# A minibinder against a Vibrio mobilisation domain protein

Target, a bacterial mobilisation domain-containing protein from Vibrio: MTKEKREKTIKVRVTNSEFDAIEKRRGNYSMSNFMRNSALNIEMKEQPDIKLADPALIKNIASVGNLLNQIARVANLHAKAGYPIEVARLNIQIKSIENLMKKVVSDAC

Starting binder, 86 residues: SSSIKMNKSQKALASRVLTLLKKIMDDDELSDKYQKERAEVLESADPEDVYVFAEFFLENLAEAMKEGGDFKEILKAIFEKLNKIA

A model of the two together, with the target as the first chain:
Amino acid sequence: MTKEKREKTIKVRVTNSEFDAIEKRRGNYSMSNFMRNSALNIEMKEQPDIKLADPALIKNIASVGNLLNQIARVANLHAKAGYPIEVARLNIQIKSIENLMKKVVSDAC
Amino acid sequence: SSSIKMNKSQKALASRVLTLLKKIMDDDELSDKYQKERAEVLESADPEDVYVFAEFFLENLAEAMKEGGDFKEILKAIFEKLNKIA
Repeated sequence: MTKEKREKTIKVRVTNSEFDAIEKRRGNYSMSNFMRNSALNIEMKEQPDIKLADPALIKNIASVGNLLNQIARVANLHAKAGYPIEVARLNIQIKSIENLMKKVVSDAC
Repeated sequence: SSSIKMNKSQKALASRVLTLLKKIMDDDELSDKYQKERAEVLESADPEDVYVFAEFFLENLAEAMKEGGDFKEILKAIFEKLNKIA
């Protein structure tokens, strides 16, 4: 995506009662998304049904994903060295596992 | 799972790469160091050894993920299978 990066931060002090009211209205939205959407008058008819994934699960998936990337990189270098069919099959298997990992994250959320 | 056969060199590569994966999962501070070491191990390995390791790892990972559980338990199961290969 070529979206503009969000580089500005806004700090707002609130009372305890204002904070509680904001939390109640925010629901499942992150505080940042709720405050930005509210200030920009962006419609929030459907609150996202978002569960935060376990940080340990996310880290472990990233660690496995990095290994898959390293295997794919080395395998693709070797394809020119005489293993094109084997490498093509490995790339299909890697893609299949990436889809399984996306499903695991989705199911945990 | 398939019965993947490994020679001594292939078992050594698999053990090294999986050990580095475990270290990466266990240690946020040294993770970049271990990832670089693993990349060097894979890049210097005989292409056939990389292919055999990759097939072993991907097949066993796919099977374990279909049964569920967390990734540390999955990695432990894969290590146990590697240690049983004669």

The site is mostly helical. Target Val64, Leu67, Ile71, Leu90, Ile94 and Ile97 form a hydrophobic surface, bordered by polar residues such as Lys59, Asn60, Ser63 and Arg73. All four binder helices touch it.

Structures and binding effects here are all computed, not measured. Each variant is compared with the template, the best design so far.

## The target's Ser63 patch and hydrophobic centre

L21Q/E67K/F71M has a positive predicted effect. Binder Gln21 hydrogen-bonds to target Ser63, where leucine lay against Ser63 and Val64. Binder Met71 keeps target Asn60 and Val64 but releases Leu57 and Ile61, while binder position 67 makes no lasting contact either way. The hydrogen bond may help, but no change is isolated. All three enter the template.

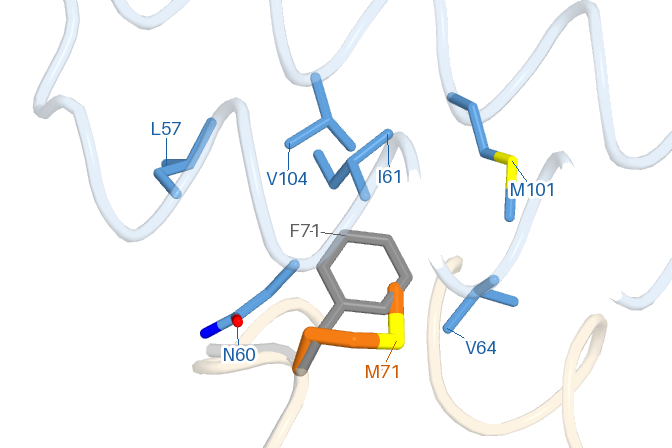
F71M beside target Leu57, Asn60, Ile61 and Val64, with the old side chain gray, the new one orange and target residues blue. The close-ups each come from a single predicted structure, whose polar contacts are dashed; the text follows the consensus of the predictions, so the two can differ.

With R38Q/L58F, predicted affinity is higher. Binder Gln38 stays on target Leu67 but lacks arginine's hydrogen bonds to Ser63 and Gln70. Binder Phe58 retains target Leu90, Gln93, Ile94 and Ile97 and adds Leu68 and Ile71. A ring bridging both target helices plausibly outweighs the lost bonds. Both changes carry forward.

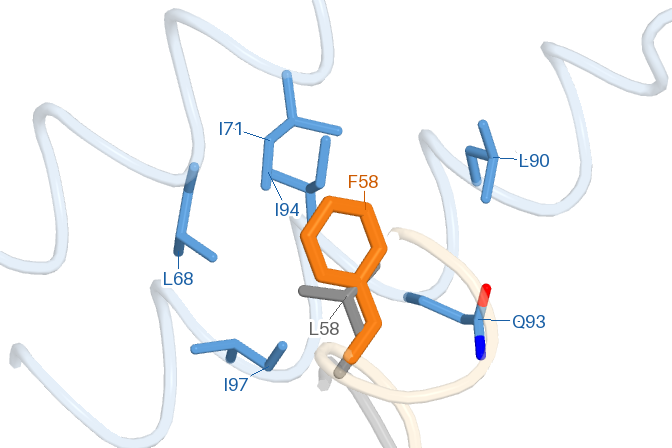
L58F among target Leu68, Ile71, Leu90, Gln93, Ile94 and Ile97.

M25F/E55F gives much lower predicted affinity. Binder Phe25 gains target Val64 but loses the backbone hydrogen bond to Lys59, and binder Phe55 trades a salt bridge with target Arg89 for contact with Glu86. Either ring may be a poor exchange for a polar interaction.

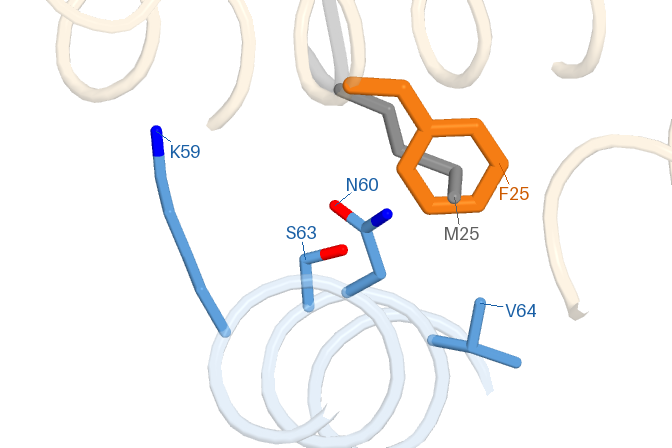
M25F near target Lys59, Asn60, Ser63 and Val64.

The predicted effect of L61I/K72Y is negative. Binder residue 61 still meets target Ile97, and binder residue 72 still only grazes target Asn60, so the contacts leave this unexplained.

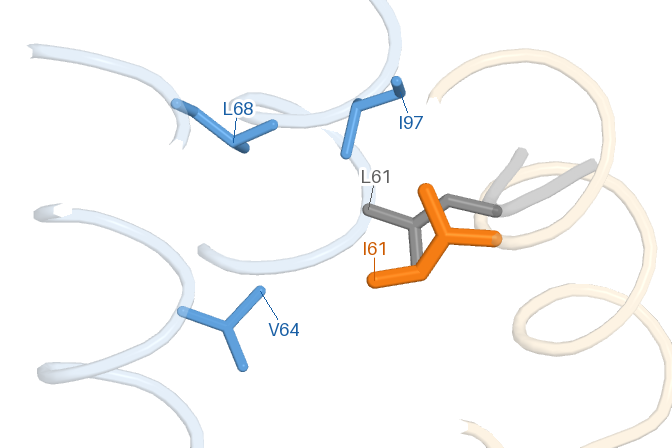
L61I with target Val64, Leu68 and Ile97.

Q21L/Y51F/M71F lowers predicted affinity. Binder positions 21 and 71 regain their starting contacts, giving up the hydrogen bond to target Ser63. Binder Phe51 leaves target Ile85, keeps Leu90 and adds Ala75, His78, Tyr83, Glu86 and Val87. Broader contact alone evidently does not ensure a gain, and the template stands.

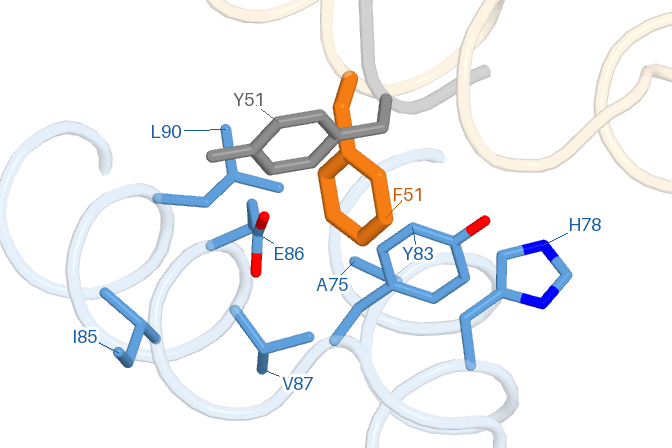
Y51F among target Ala75, His78, Tyr83, Ile85, Glu86, Val87 and Leu90.

For L42F/F57H/F58L, the predicted effect is strongly negative, and the binder cannot be placed reliably. In the template, binder Leu42 covers target Ile71, binder Phe57 covers target Leu67 and Leu68, and binder Phe58 spans the centre. Crowding, added polarity and a shorter reach, respectively, could each contribute.

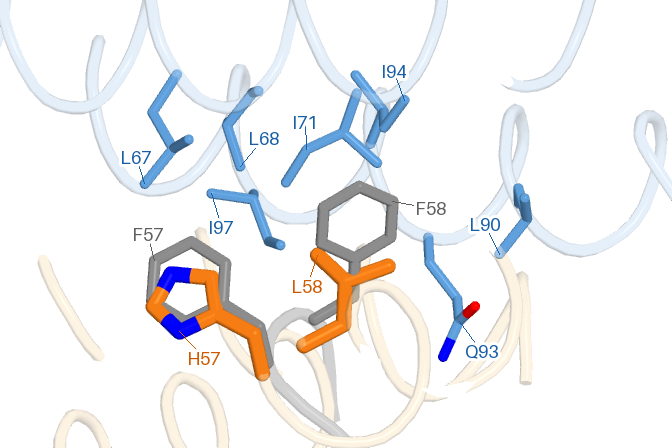
F58L and F57H, laid onto the template's pose, near target Leu67, Leu68, Ile71 and Ile94.

Predicted affinity is much lower with Q21L/Q38M. Binder Leu21 touches target Ser63 without hydrogen-bonding and leaves Leu67, which binder Met38 contacts as glutamine did. Binder Leu42 also loses target Ile71. Removing both amides may suit this partly polar patch badly.

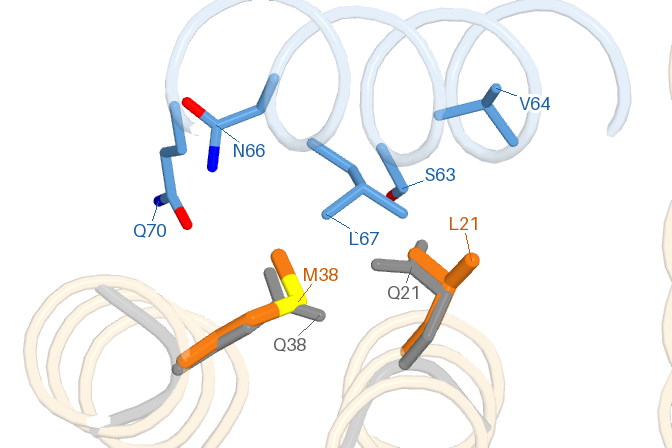
Q21L and Q38M beside target Ser63, Val64, Asn66, Leu67 and Gln70.

## From target Leu100 and Asn60 to the centre

L61M/K66L has a strongly negative predicted effect. The new side chains keep the old partners, target Ile97 and Leu100 respectively. Some distant packing between binder Glu43 and target Arg73 disappears, which hardly explains so large a drop.

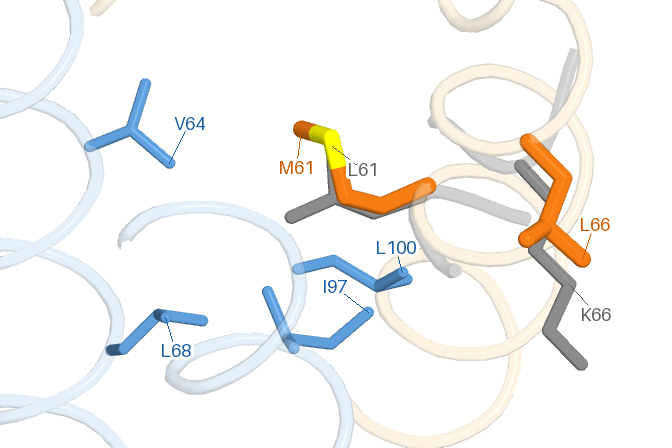
L61M and K66L with target Val64, Leu68, Ile97 and Leu100.

M71K alone makes predicted affinity much lower. Methionine rests on target Asn60 and Val64, whereas lysine merely brushes target Leu57 and Asp107. Binder Leu75 picks up target Asn60 and Ile61, and binder Phe57 loses target Leu68. A charge is probably hard to accommodate against target Val64.

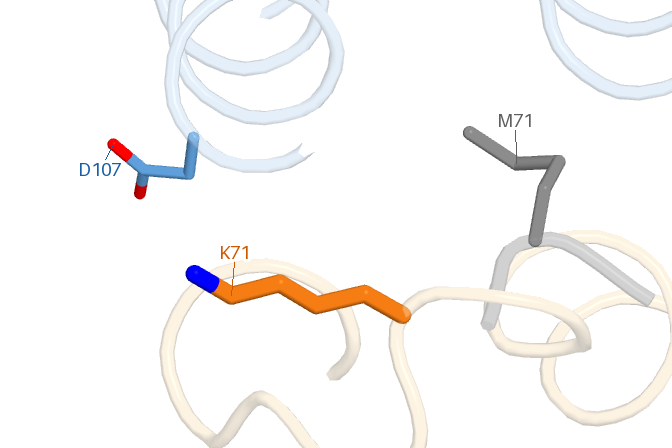
M71K near target Asp107, with the old binder laid onto the new pose.

With L42Y/F57W, the predicted effect is strongly negative. No dependable binding arrangement emerges, so the new contacts are unknown. Both changes enlarge side chains that sit against target Leu67, Leu68 or Ile71, suggesting overcrowding.

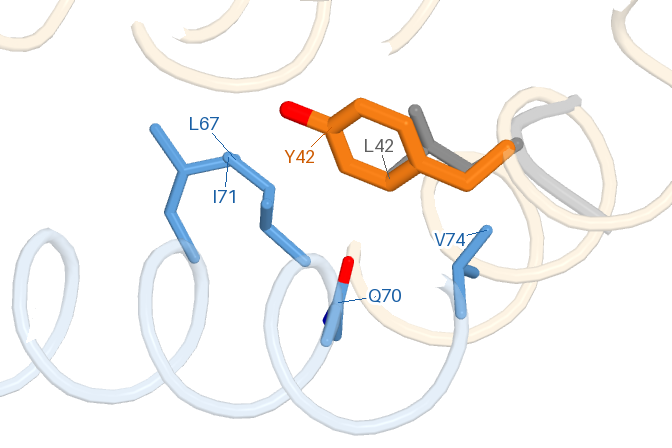
L42Y beside target Leu67, Gln70, Ile71 and Val74.

Q21M/F57M leaves predicted affinity much lower. Binder Met21 adds target Val64 but forfeits the hydrogen bond to Ser63. Binder Met57 scarcely reaches target Leu67, where phenylalanine covered both Leu67 and Leu68. Either loss could be responsible.

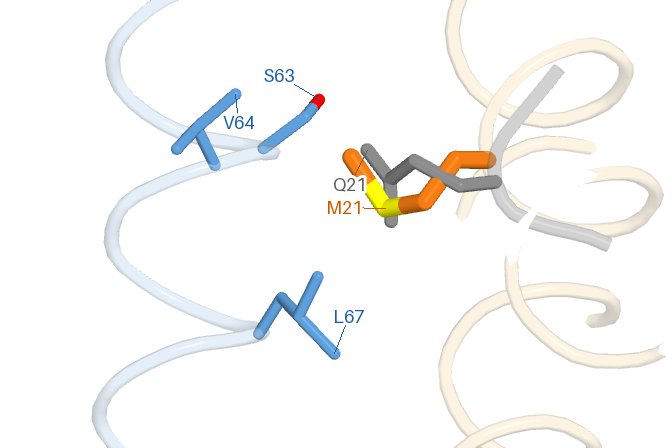
Q21M with target Ser63, Val64 and Leu67.

The predicted effect of E59G is strongly negative. Both residues only skim target Gln93, yet binder contacts with target Arg73, Tyr83 and Ile85 thin out elsewhere. Glycine favors helices poorly and may unsettle binder helix 3, which supplies much of the interface.

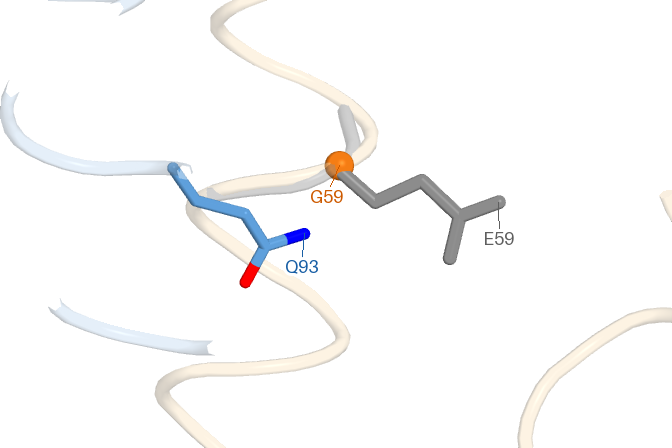
E59G near target Gln93.

## From the target's Tyr83 loop to Leu100

Y51I gives higher predicted affinity. Tyrosine lay on target Ile85 and Leu90, while isoleucine meets target Ala79, Tyr83 and Glu86. Binder Glu43 also gains a hydrogen bond to target His78. The compact, branched side chain may seat this end better. Ile51 joins the template.

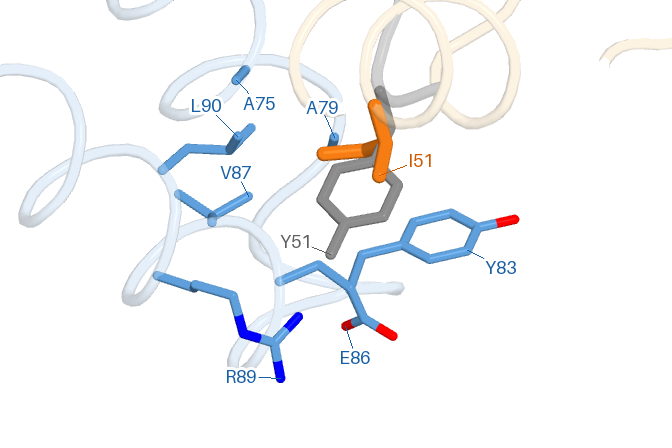
Y51I among target Ala79, Tyr83, Glu86 and Leu90.

K66R is about neutral in its predicted effect. Arginine lies against target Leu100 as lysine does, presumably through its similar aliphatic stem. The template keeps lysine.

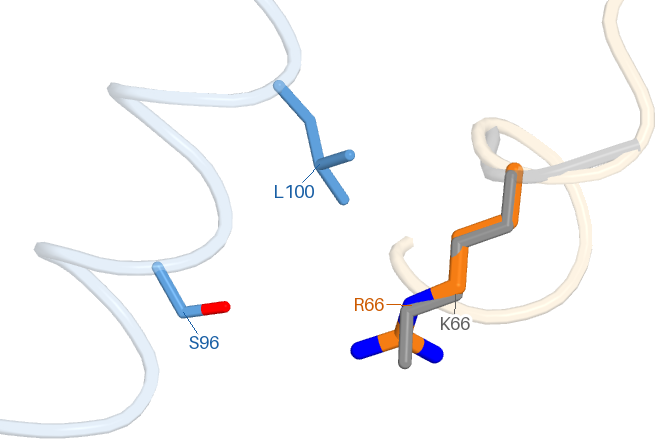
K66R beside target Ser96 and Leu100.

For L42Y/F53Q/F58V, predicted affinity is lower. Binder Tyr42 keeps target Ile71 and adds Leu67 and Gln70, so a ring can fit here in this combination. However, binder Gln53 loses target Ile71, and binder Val58 no longer reaches target Leu68, Ile71 or Ile94. Thinner hydrophobic cover is a likely cause.

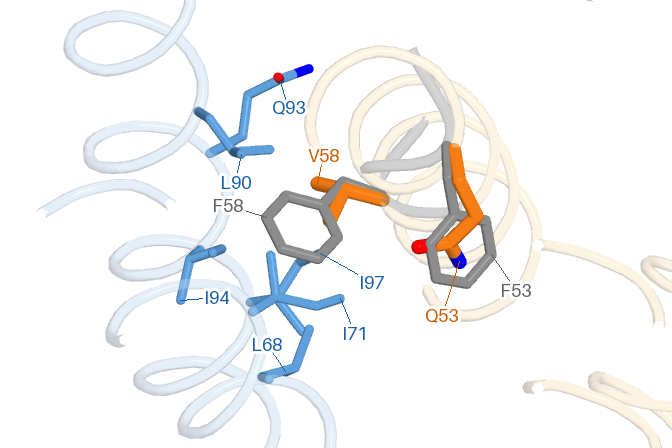
F58V and F53Q near target Leu68, Ile71, Leu90 and Ile94.

K66M leaves predicted affinity essentially unchanged and is not kept. Methionine preserves the contact with target Leu100, suggesting that charge matters little here.

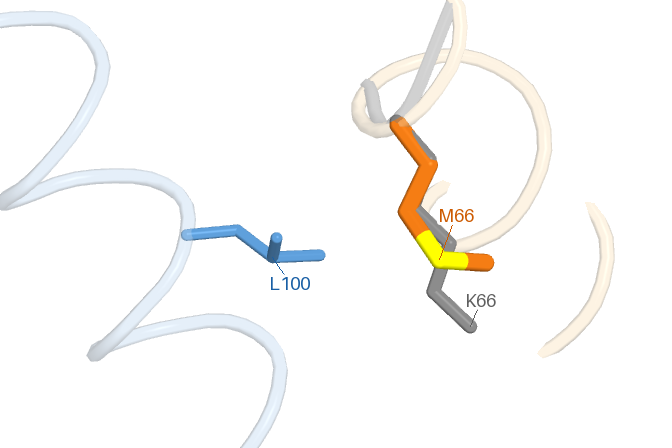
K66M beside target Leu100.

## The whole interface

The best design carries L21Q/R38Q/Y51I/L58F/E67K/F71M. Its predicted affinity is much higher than the starting binder's, and its interface is modelled with confidence.

Final binder: SSSIKMNKSQKALASRVLTLQKKIMDDDELSDKYQKEQAEVLESADPEDVIVFAEFFFENLAEAMKKGGDMKEILKAIFEKLNKIA

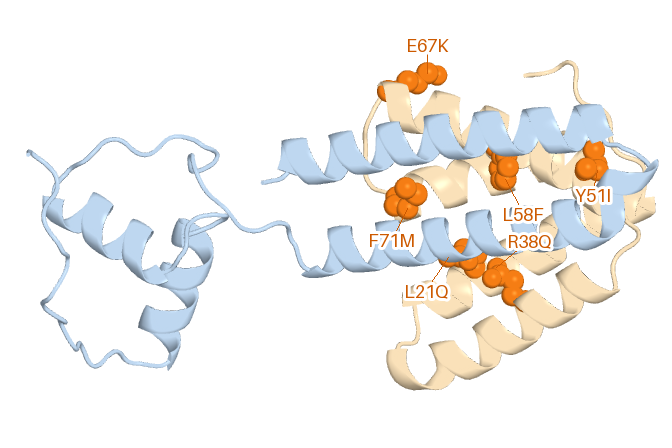
The final complex, with the target pale blue, the binder pale orange and side chains that differ from the start as orange spheres.

The predictions favor a closely fitted hydrophobic centre. Binder Phe57 and Phe58 together cover target Leu67, Leu68, Ile71 and the helix from Leu90 to Ile97, supported by binder Leu42, Phe53 and Leu61. Beside them, binder Gln21 hydrogen-bonds to target Ser63, and every variant that removes it fares worse. These preferences all rest on combined changes.

Single changes favor isoleucine over tyrosine at binder position 51 and uncharged methionine over lysine at 71, while 66 accepts lysine, arginine or methionine. At the rim, the favored design keeps salt bridges from binder Asp28, Glu43 and Glu55 to target Lys59, Arg73 and Arg89.

The predictions argue against glycine at binder position 59, against resizing several central side chains at once, and against trading the rim's polar interactions for hydrophobic bulk.